The starting design is a 91-residue minibinder that sits against the plasmid stabilization system protein ParE, using two helices and the loop between them.

Target sequence: MRLRLTRTAARQLDHVLADIARHNPSGADAVRRRIGACLELLLRHPYAGQTTDRRGIRRIVVSPYPYIMTYRVGADEVIVRTIRHTARRPGA

Starting design: QNLSEDEELSIFLDNLKYNDSDESIKDFAKVIKGEKKSKEIKKIAKEFFKLAGKKLTKKTVKKLKKKLKKYFPELSDKSFKKLAKYVVSSQ

Structure prediction before any mutation:
């Protein structure tokens, strides 16, 4: 099982971490480590995330931080599609 | 013991409590049945395995769910019974 980020997800991850790091570098590192733990969980348990109204798209909460990742389970890979703050509207 | 195991459990529980898909419940049952390095996973597994070899009635499932309420506060009775079936079914 492999993990891959879309171009969009990679940009969103960089944006999220850079935004945090401007005022709280240690907080950015903590969020980065928690995202990594979520990704490791998904490699072992790809269906741990909640189903969404979009077929084949799942969502995992990066608890305790206010972030959600959406992803798809492929045949041999997990594909992370978005990484967003929970306070933002989807698509905004 | 490493931080990743307890952290994985907390992430899984936070995401499971609103997600009752068959795949998600089966995956979590594997966590409970598998190697148990976390103290919290061992506690949860012990309660489920007290039902091994017994019939899973509405009453026994409800009693188990009540004991484990802090771990599955919003999981439906139907989904919890399904989880219990997958955990206590023979290997």
């Amino acid at each position: 099982m492999r993990l891959r980020l879309t171009r969009t997800a990679a940009r969103q991850l960089d944006h999220v971490l850079a935004d945090i790091a401007r005022h709280n570098p240690s907080g950015a590192d903590a969020v980065r480590r928690r995202i990594g733990a979520c990704l490791e969980l998904l490699l072992r348990h790809p269906y741990a995330g909640q189903t969404t109204d979009r077929r084949g798209i799942r969502r995992i909460v990066v608890s305790p931080y206010p972030y959600i990742m959406t992803y798809r389970v492929g045949a041999d890979e997990v594909i992370v599609r978005t990484i967003r703050h929970t306070a933002r509207r989807p698509g905004a | 013991q490493n931080l990743s195991e307890d952290e994985e459990l907390s992430i899984f529980l936070d995401n499971l409590k609103y997600n009752d898909s068959d795949e998600s419940i089966k995956d979590f049952a594997k966590v409970i049945k598998g190697e148990k390095k976390s103290k919290e996973i061992k506690k949860i597994a012990k309660e489920f395995f007290k039902l091994a070899g017994k019939k899973l009635t509405k009453k026994t499932v409800k009693k188990l769910k009540k004991k484990l309420k802090k771990y599955f506060p919003e999981l439906s009775d139907k989904s919890f019974k399904k989880l219990a079936k997958y955990v206590v079914s023979s290997q």

The binder's first helix lies across ParE's helical Arg34, Ala37, Cys38 and Leu41 and reaches a strand at Ile60 and Val61. The connecting loop and second helix meet ParE's loop from His45 to Gln50. All structures and binding outcomes here are computed, not measured.

## Variant 1

Aspartate 27, in the second helix, touches ParE's His45 and Tyr47 and hydrogen-bonds to the latter's backbone. Does changing it to alanine leave affinity intact?

Prediction: Yes, modelled affinity is intact, and the starting design remains the running best. Ala27 keeps only the His45 contact, so the hydrogen bond seems dispensable.

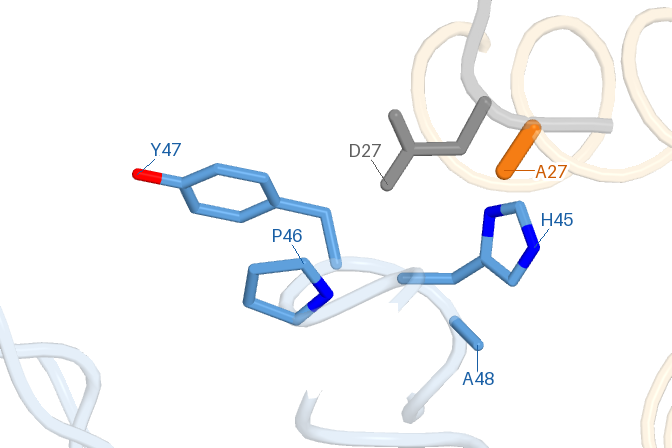
Aspartate 27 to alanine beside ParE's His45 and Tyr47, with the old side chain gray, the new orange and target residues blue. Each close-up shows one of several predicted models, with close polar atoms joined by dashes; the description keeps to bonds found in a majority of the models.

## Variant 2

Glutamate 7, in the first helix, forms a salt bridge with ParE's Arg34 and touches Ala37. Is glutamate 7 to arginine an improvement?

Prediction: No, computed binding is neither better nor worse, and the change is dropped. Arg7 still touches Ala37, and binder Asp27 gains a hydrogen bond to ParE's His45. The salt bridge appears optional.

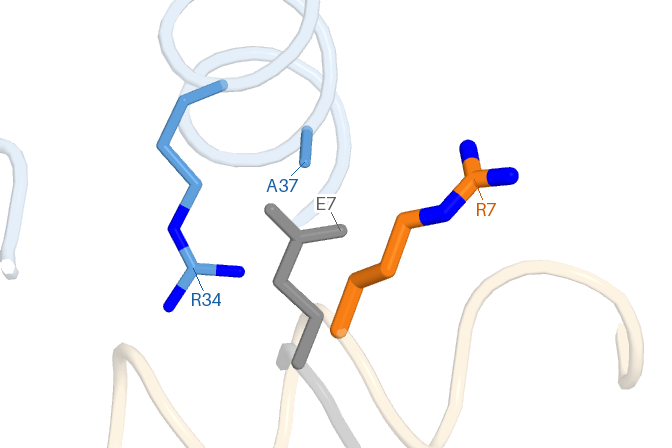
Glutamate 7 to arginine beside ParE's Arg34 and Ala37.

## Variant 3

Serine 24, in the second helix, only grazes ParE's Tyr47 and Ala48. Rate serine 24 to isoleucine: helps, hurts, or neutral?

Prediction: Helps, making this the running best. Ile24 rests against Ala48, plausibly burying more surface. Elsewhere, contacts shift, with binder Asp14 replacing Glu7 in the salt bridge to ParE's Arg34.

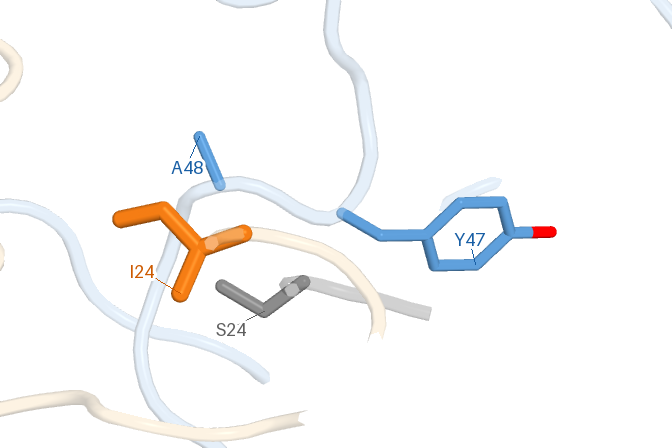
Serine 24 to isoleucine beside ParE's Tyr47 and Ala48.

## Variant 4

Serine 21, in the connecting loop, makes no lasting target contact. Is binding lost with serine 21 to aspartate?

Prediction: Yes, expected binding declines, so serine stays. The variant has no reliable placement, leaving no contacts to explain why.

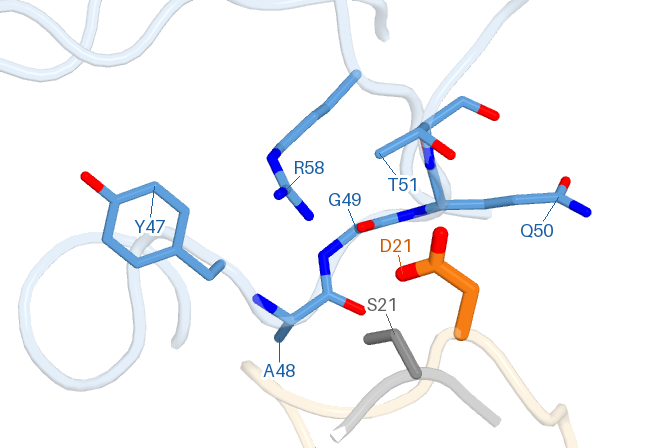
Serine 21 to aspartate, overlaid on the earlier pose, near ParE's Gln50, Thr51 and Arg58.

## Variant 5

Aspartate 14, in the first helix, pairs with ParE's Arg34 and touches Ser63. Does aspartate 14 to methionine leave affinity intact?

Prediction: No, modelled affinity drops sharply, and aspartate stays. The binder's position becomes uncertain; a nonpolar side chain may suit these polar neighbors poorly.

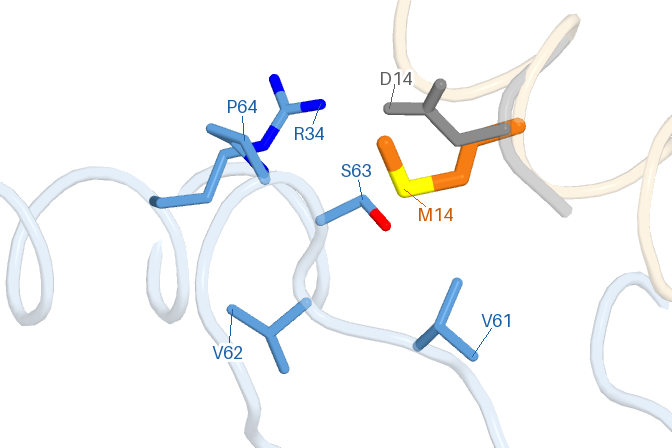
Aspartate 14 to methionine, overlaid on the earlier pose, near ParE's Arg34 and Ser63.

## Variant 6

Aspartate 27 now touches only ParE's His45. Is aspartate 27 to histidine an improvement?

Prediction: No, a large regression, and the change is discarded. No dependable pose emerges. Since alanine is tolerated, the ring's bulk is a likelier cause than the lost charge.

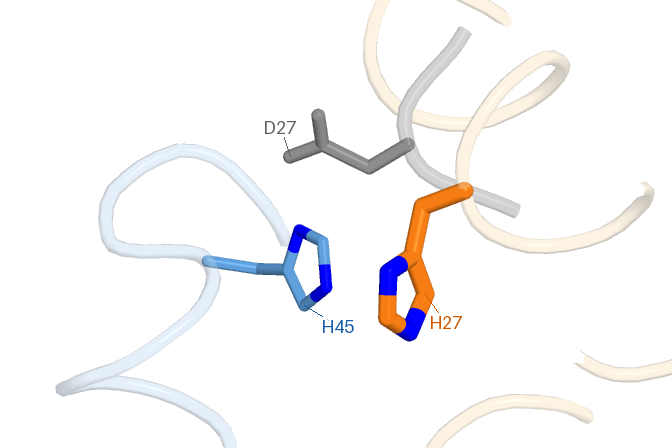
Aspartate 27 to histidine beside ParE's His45.

## Variant 7

Leucine 3, in the first helix, contacts ParE's Ala37, Glu40, Leu41 and Arg44. The binder's isoleucine 24 touches ParE's Ala48, while its loop residue leucine 56 has no stable partner. Rate leucine 3 to isoleucine, isoleucine 24 to glutamine and leucine 56 to valine together: helps, hurts, or neutral?

Prediction: Helps greatly, and all three carry forward. Gln24 keeps the Ala48 contact and hydrogen-bonds to the backbone of ParE's Ala48 and Gly49. Ile3 touches only Ala37 and Glu40, while binder Glu7, Glu8 and Phe12 regain contacts with ParE's Arg34, Leu41 and Ala48, respectively. An amide satisfying exposed backbone is a plausible reason, but no change is isolated.

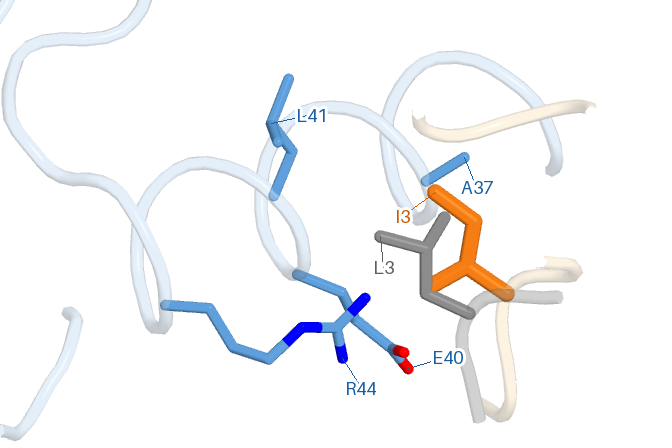
Leucine 3 to isoleucine beside ParE's Ala37, Glu40, Leu41 and Arg44.

## Variant 8

In the first helix, serine 10 hydrogen-bonds to ParE's Arg34, and isoleucine 11 nestles among ParE's Arg34, Ala37, Cys38 and Leu41. Is binding lost with serine 10 to tryptophan plus isoleucine 11 to aspartate?

Prediction: Yes, computed binding declines steeply, and neither is kept. The binder cannot be placed reliably. Burying a charge in a largely nonpolar patch is probably costly, though tryptophan may also interfere.

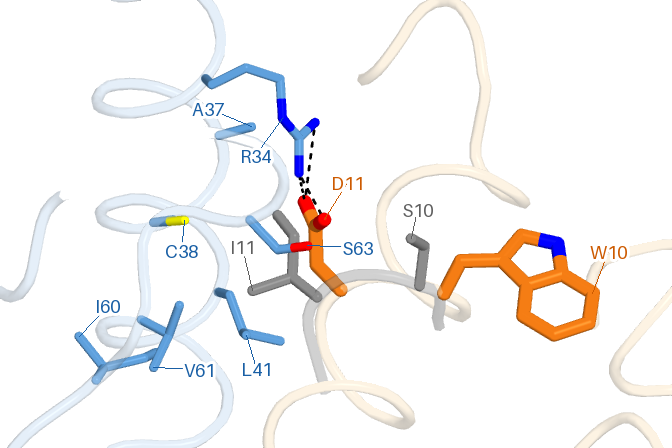
Serine 10 to tryptophan and isoleucine 11 to aspartate beside ParE's Arg34, Cys38 and Leu41.

## Variant 9

Isoleucine 11 fills that same patch, glutamine 24 bonds to ParE's loop backbone, and valine 31, in the second helix, touches ParE's His45. Do isoleucine 11 to tryptophan, glutamine 24 to serine and valine 31 to glutamine leave affinity intact?

Prediction: No, expected affinity falls sharply, and the running best stands. With the pose unresolved, crowding at position 11, lost hydrogen bonds at 24 and added polarity at 31 all remain possible causes.

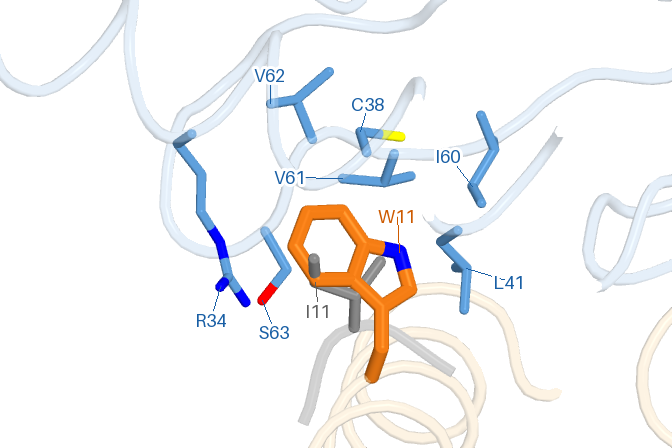
Isoleucine 11 to tryptophan beside ParE's Cys38, Leu41 and Ile60.

## Variant 10

Asparagine 15, in the first helix, lies against ParE's Ile60 and Val61 and hydrogen-bonds to the Val61 backbone. Is asparagine 15 to lysine an improvement?

Prediction: No, a large regression, so asparagine stays. There is no convincing pose. Long, charged lysine probably cannot reproduce the short amide's fit against the strand.

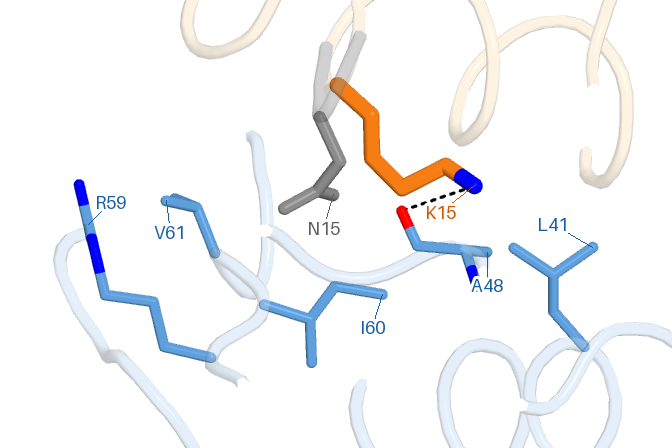
Asparagine 15 to lysine beside ParE's Arg59, Ile60 and Val61.

## Variant 11

Glutamate 7 contacts ParE's Arg34 and Ala37, and phenylalanine 12, on the same helix, contacts ParE's Leu41, His45 and Ala48. Rate glutamate 7 to tryptophan with phenylalanine 12 to valine: helps, hurts, or neutral?

Prediction: Hurts badly, and both are dropped. The docking is uncertain. Because position 7 tolerates arginine, losing the phenylalanine ring is the stronger suspect, although tryptophan's bulk could contribute.

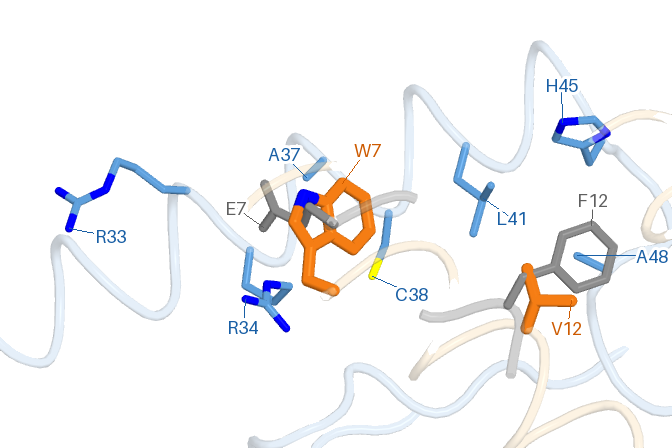
Glutamate 7 to tryptophan and phenylalanine 12 to valine beside ParE's Arg34, Leu41 and His45.

## Variant 12

Aspartate 14 now touches and hydrogen-bonds to ParE's Ser63, without its earlier salt bridge. Is binding lost with aspartate 14 to arginine?

Prediction: No, modelled binding is preserved, though the running best is unchanged. Arg14 keeps both Ser63 interactions. Set against methionine, this suggests that hydrogen bonding matters more than charge, although the two backgrounds differ.

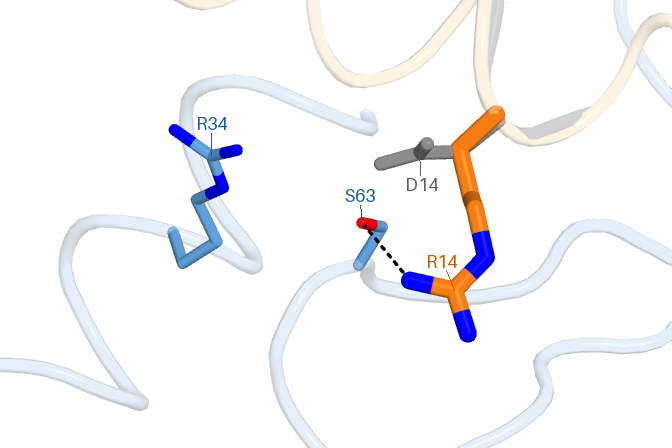
Aspartate 14 to arginine beside ParE's Arg34 and Ser63.

## Variant 13

In the connecting loop, asparagine 19 currently has no consistent target contact, and serine 21 hydrogen-bonds to ParE's Arg58. Do asparagine 19 to proline and serine 21 to aspartate leave affinity intact?

Prediction: Computed affinity actually increases, and both carry forward. Pro19 touches ParE's Gln50 and hydrogen-bonds through its backbone to Thr51. Asp21 touches ParE's Thr51 and forms a salt bridge with Arg58, and binder Lys17 now reaches Gln50. Since aspartate alone hurts in variant 4, it may need a loop positioned by proline or by the intervening changes.

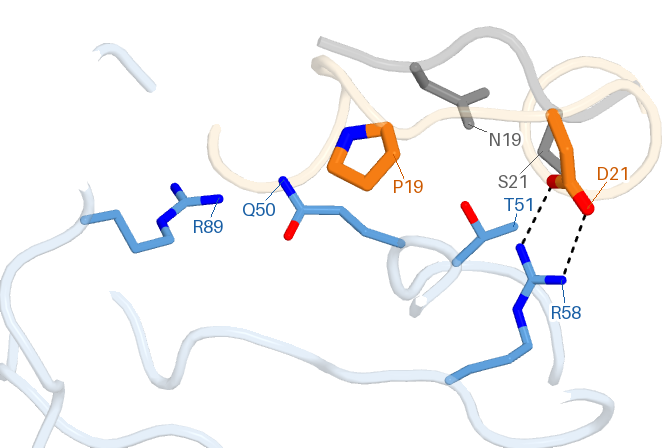
Asparagine 19 to proline and serine 21 to aspartate beside ParE's Gln50, Thr51 and Arg58.

## Variant 14

Glutamine 24 bonds to ParE's Ala48 and Gly49, while the binder's loop residues glutamine 1 and proline 73 lack stable target contacts. Is combining glutamine 1 to asparagine, glutamine 24 to serine and proline 73 to glycine an improvement?

Prediction: No, a large regression, and none is kept. Ser24 merely brushes ParE's loop, Asn1 grazes ParE's Glu40, and binder Pro19 loses its bond to ParE's Thr51 backbone. Serine is probably too short, though glycine could also loosen the fold.

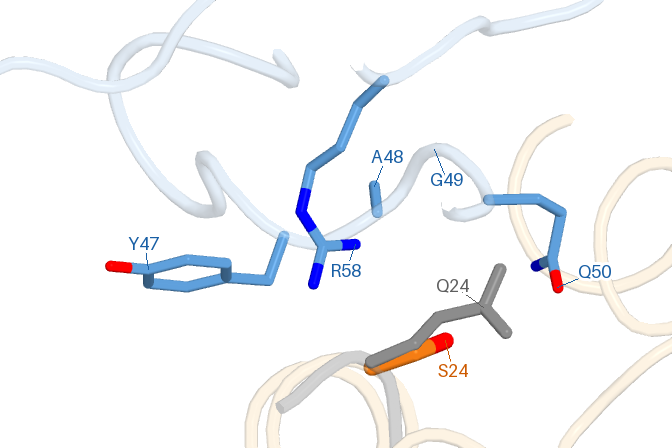
Glutamine 24 to serine beside ParE's Tyr47, Ala48 and Gly49.

## Variant 15

The binder's loop residues glutamine 1 and serine 89 have no regular partners on ParE. Rate glutamine 1 to asparagine with serine 89 to alanine: helps, hurts, or neutral?

Prediction: Neutral, so the running best stands. Neither new residue engages ParE. This suggests that Asn1 is not behind the loss in variant 14.

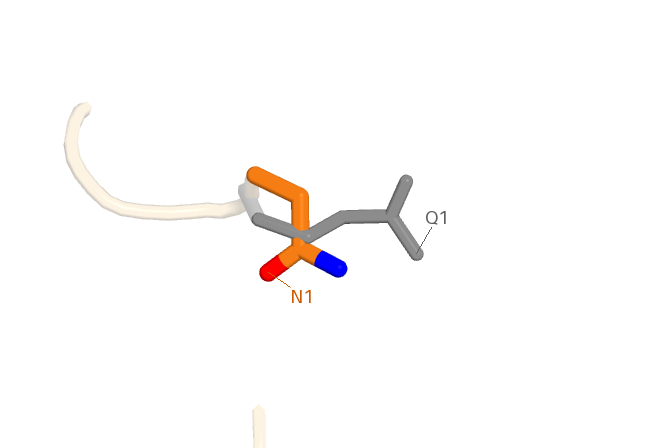
Glutamine 1 to asparagine, with no target residue close enough to draw.

## Variant 16

Aspartate 20, in the connecting loop, skims ParE's Thr51. Aspartate 27 again has its starting contacts with ParE's His45 and Tyr47, while its neighbor phenylalanine 28 has no lasting ones. Is binding lost with aspartate 20 to lysine, aspartate 27 to valine and phenylalanine 28 to tyrosine?

Prediction: Yes, expected binding declines steeply, and all three are dropped. Lys20 makes no stable contact, Tyr28 grazes ParE's Ala48, and Val27 touches ParE's His45, Tyr47 and Ala48 without the hydrogen bond. Binder Pro19 loses its bond to the Thr51 backbone. The loop may be displaced, but the contacts do not single out a cause.

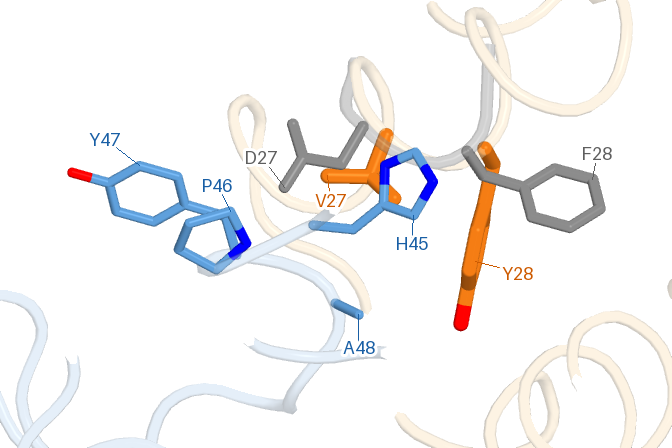
Aspartate 27 to valine and phenylalanine 28 to tyrosine beside ParE's His45, Tyr47 and Ala48.

## The resulting design

The overall best is variant 13, predicted to bind far better than the start, with a confidently modelled interface. It carries Ile3, Pro19, Asp21, Gln24 and Val56.

Final sequence: QNISEDEELSIFLDNLKYPDDDEQIKDFAKVIKGEKKSKEIKKIAKEFFKLAGKKVTKKTVKKLKKKLKKYFPELSDKSFKKLAKYVVSSQ

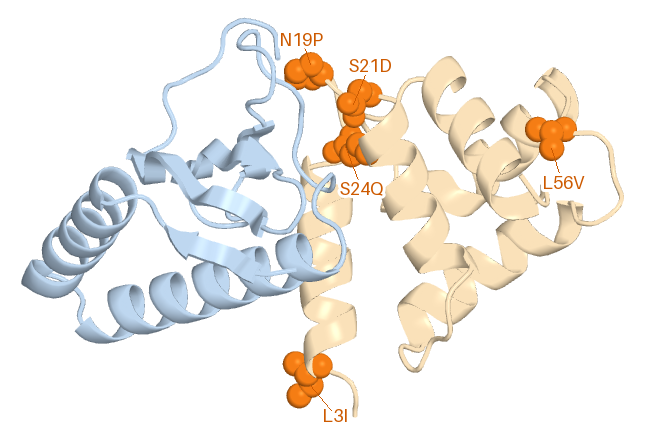
The final complex, with ParE pale blue, the binder pale orange and side chains that differ from the start as orange spheres.

## What ParE wants

On the binder's first helix, the predictions favor nonpolar Ile11 and aromatic Phe12 around ParE's Leu41, a short amide at 15 for ParE's Val61 backbone, and a hydrogen-bonding side chain of either charge at 14. Further along, they favor a long amide at 24 reaching ParE's Ala48 and Gly49, and Pro19 together with Asp21 against ParE's Thr51 and Arg58. Support for the choices at 11, 12, 19, 21 and 24 comes from combined changes.

The predictions tolerate arginine at binder position 7 and alanine at 27. They disfavor methionine at 14, lysine at 15, histidine at 27 and aspartate at 21 without its accompanying changes, as well as combinations that put charge or bulk at 11 or shrink the side chain at 12 or 24.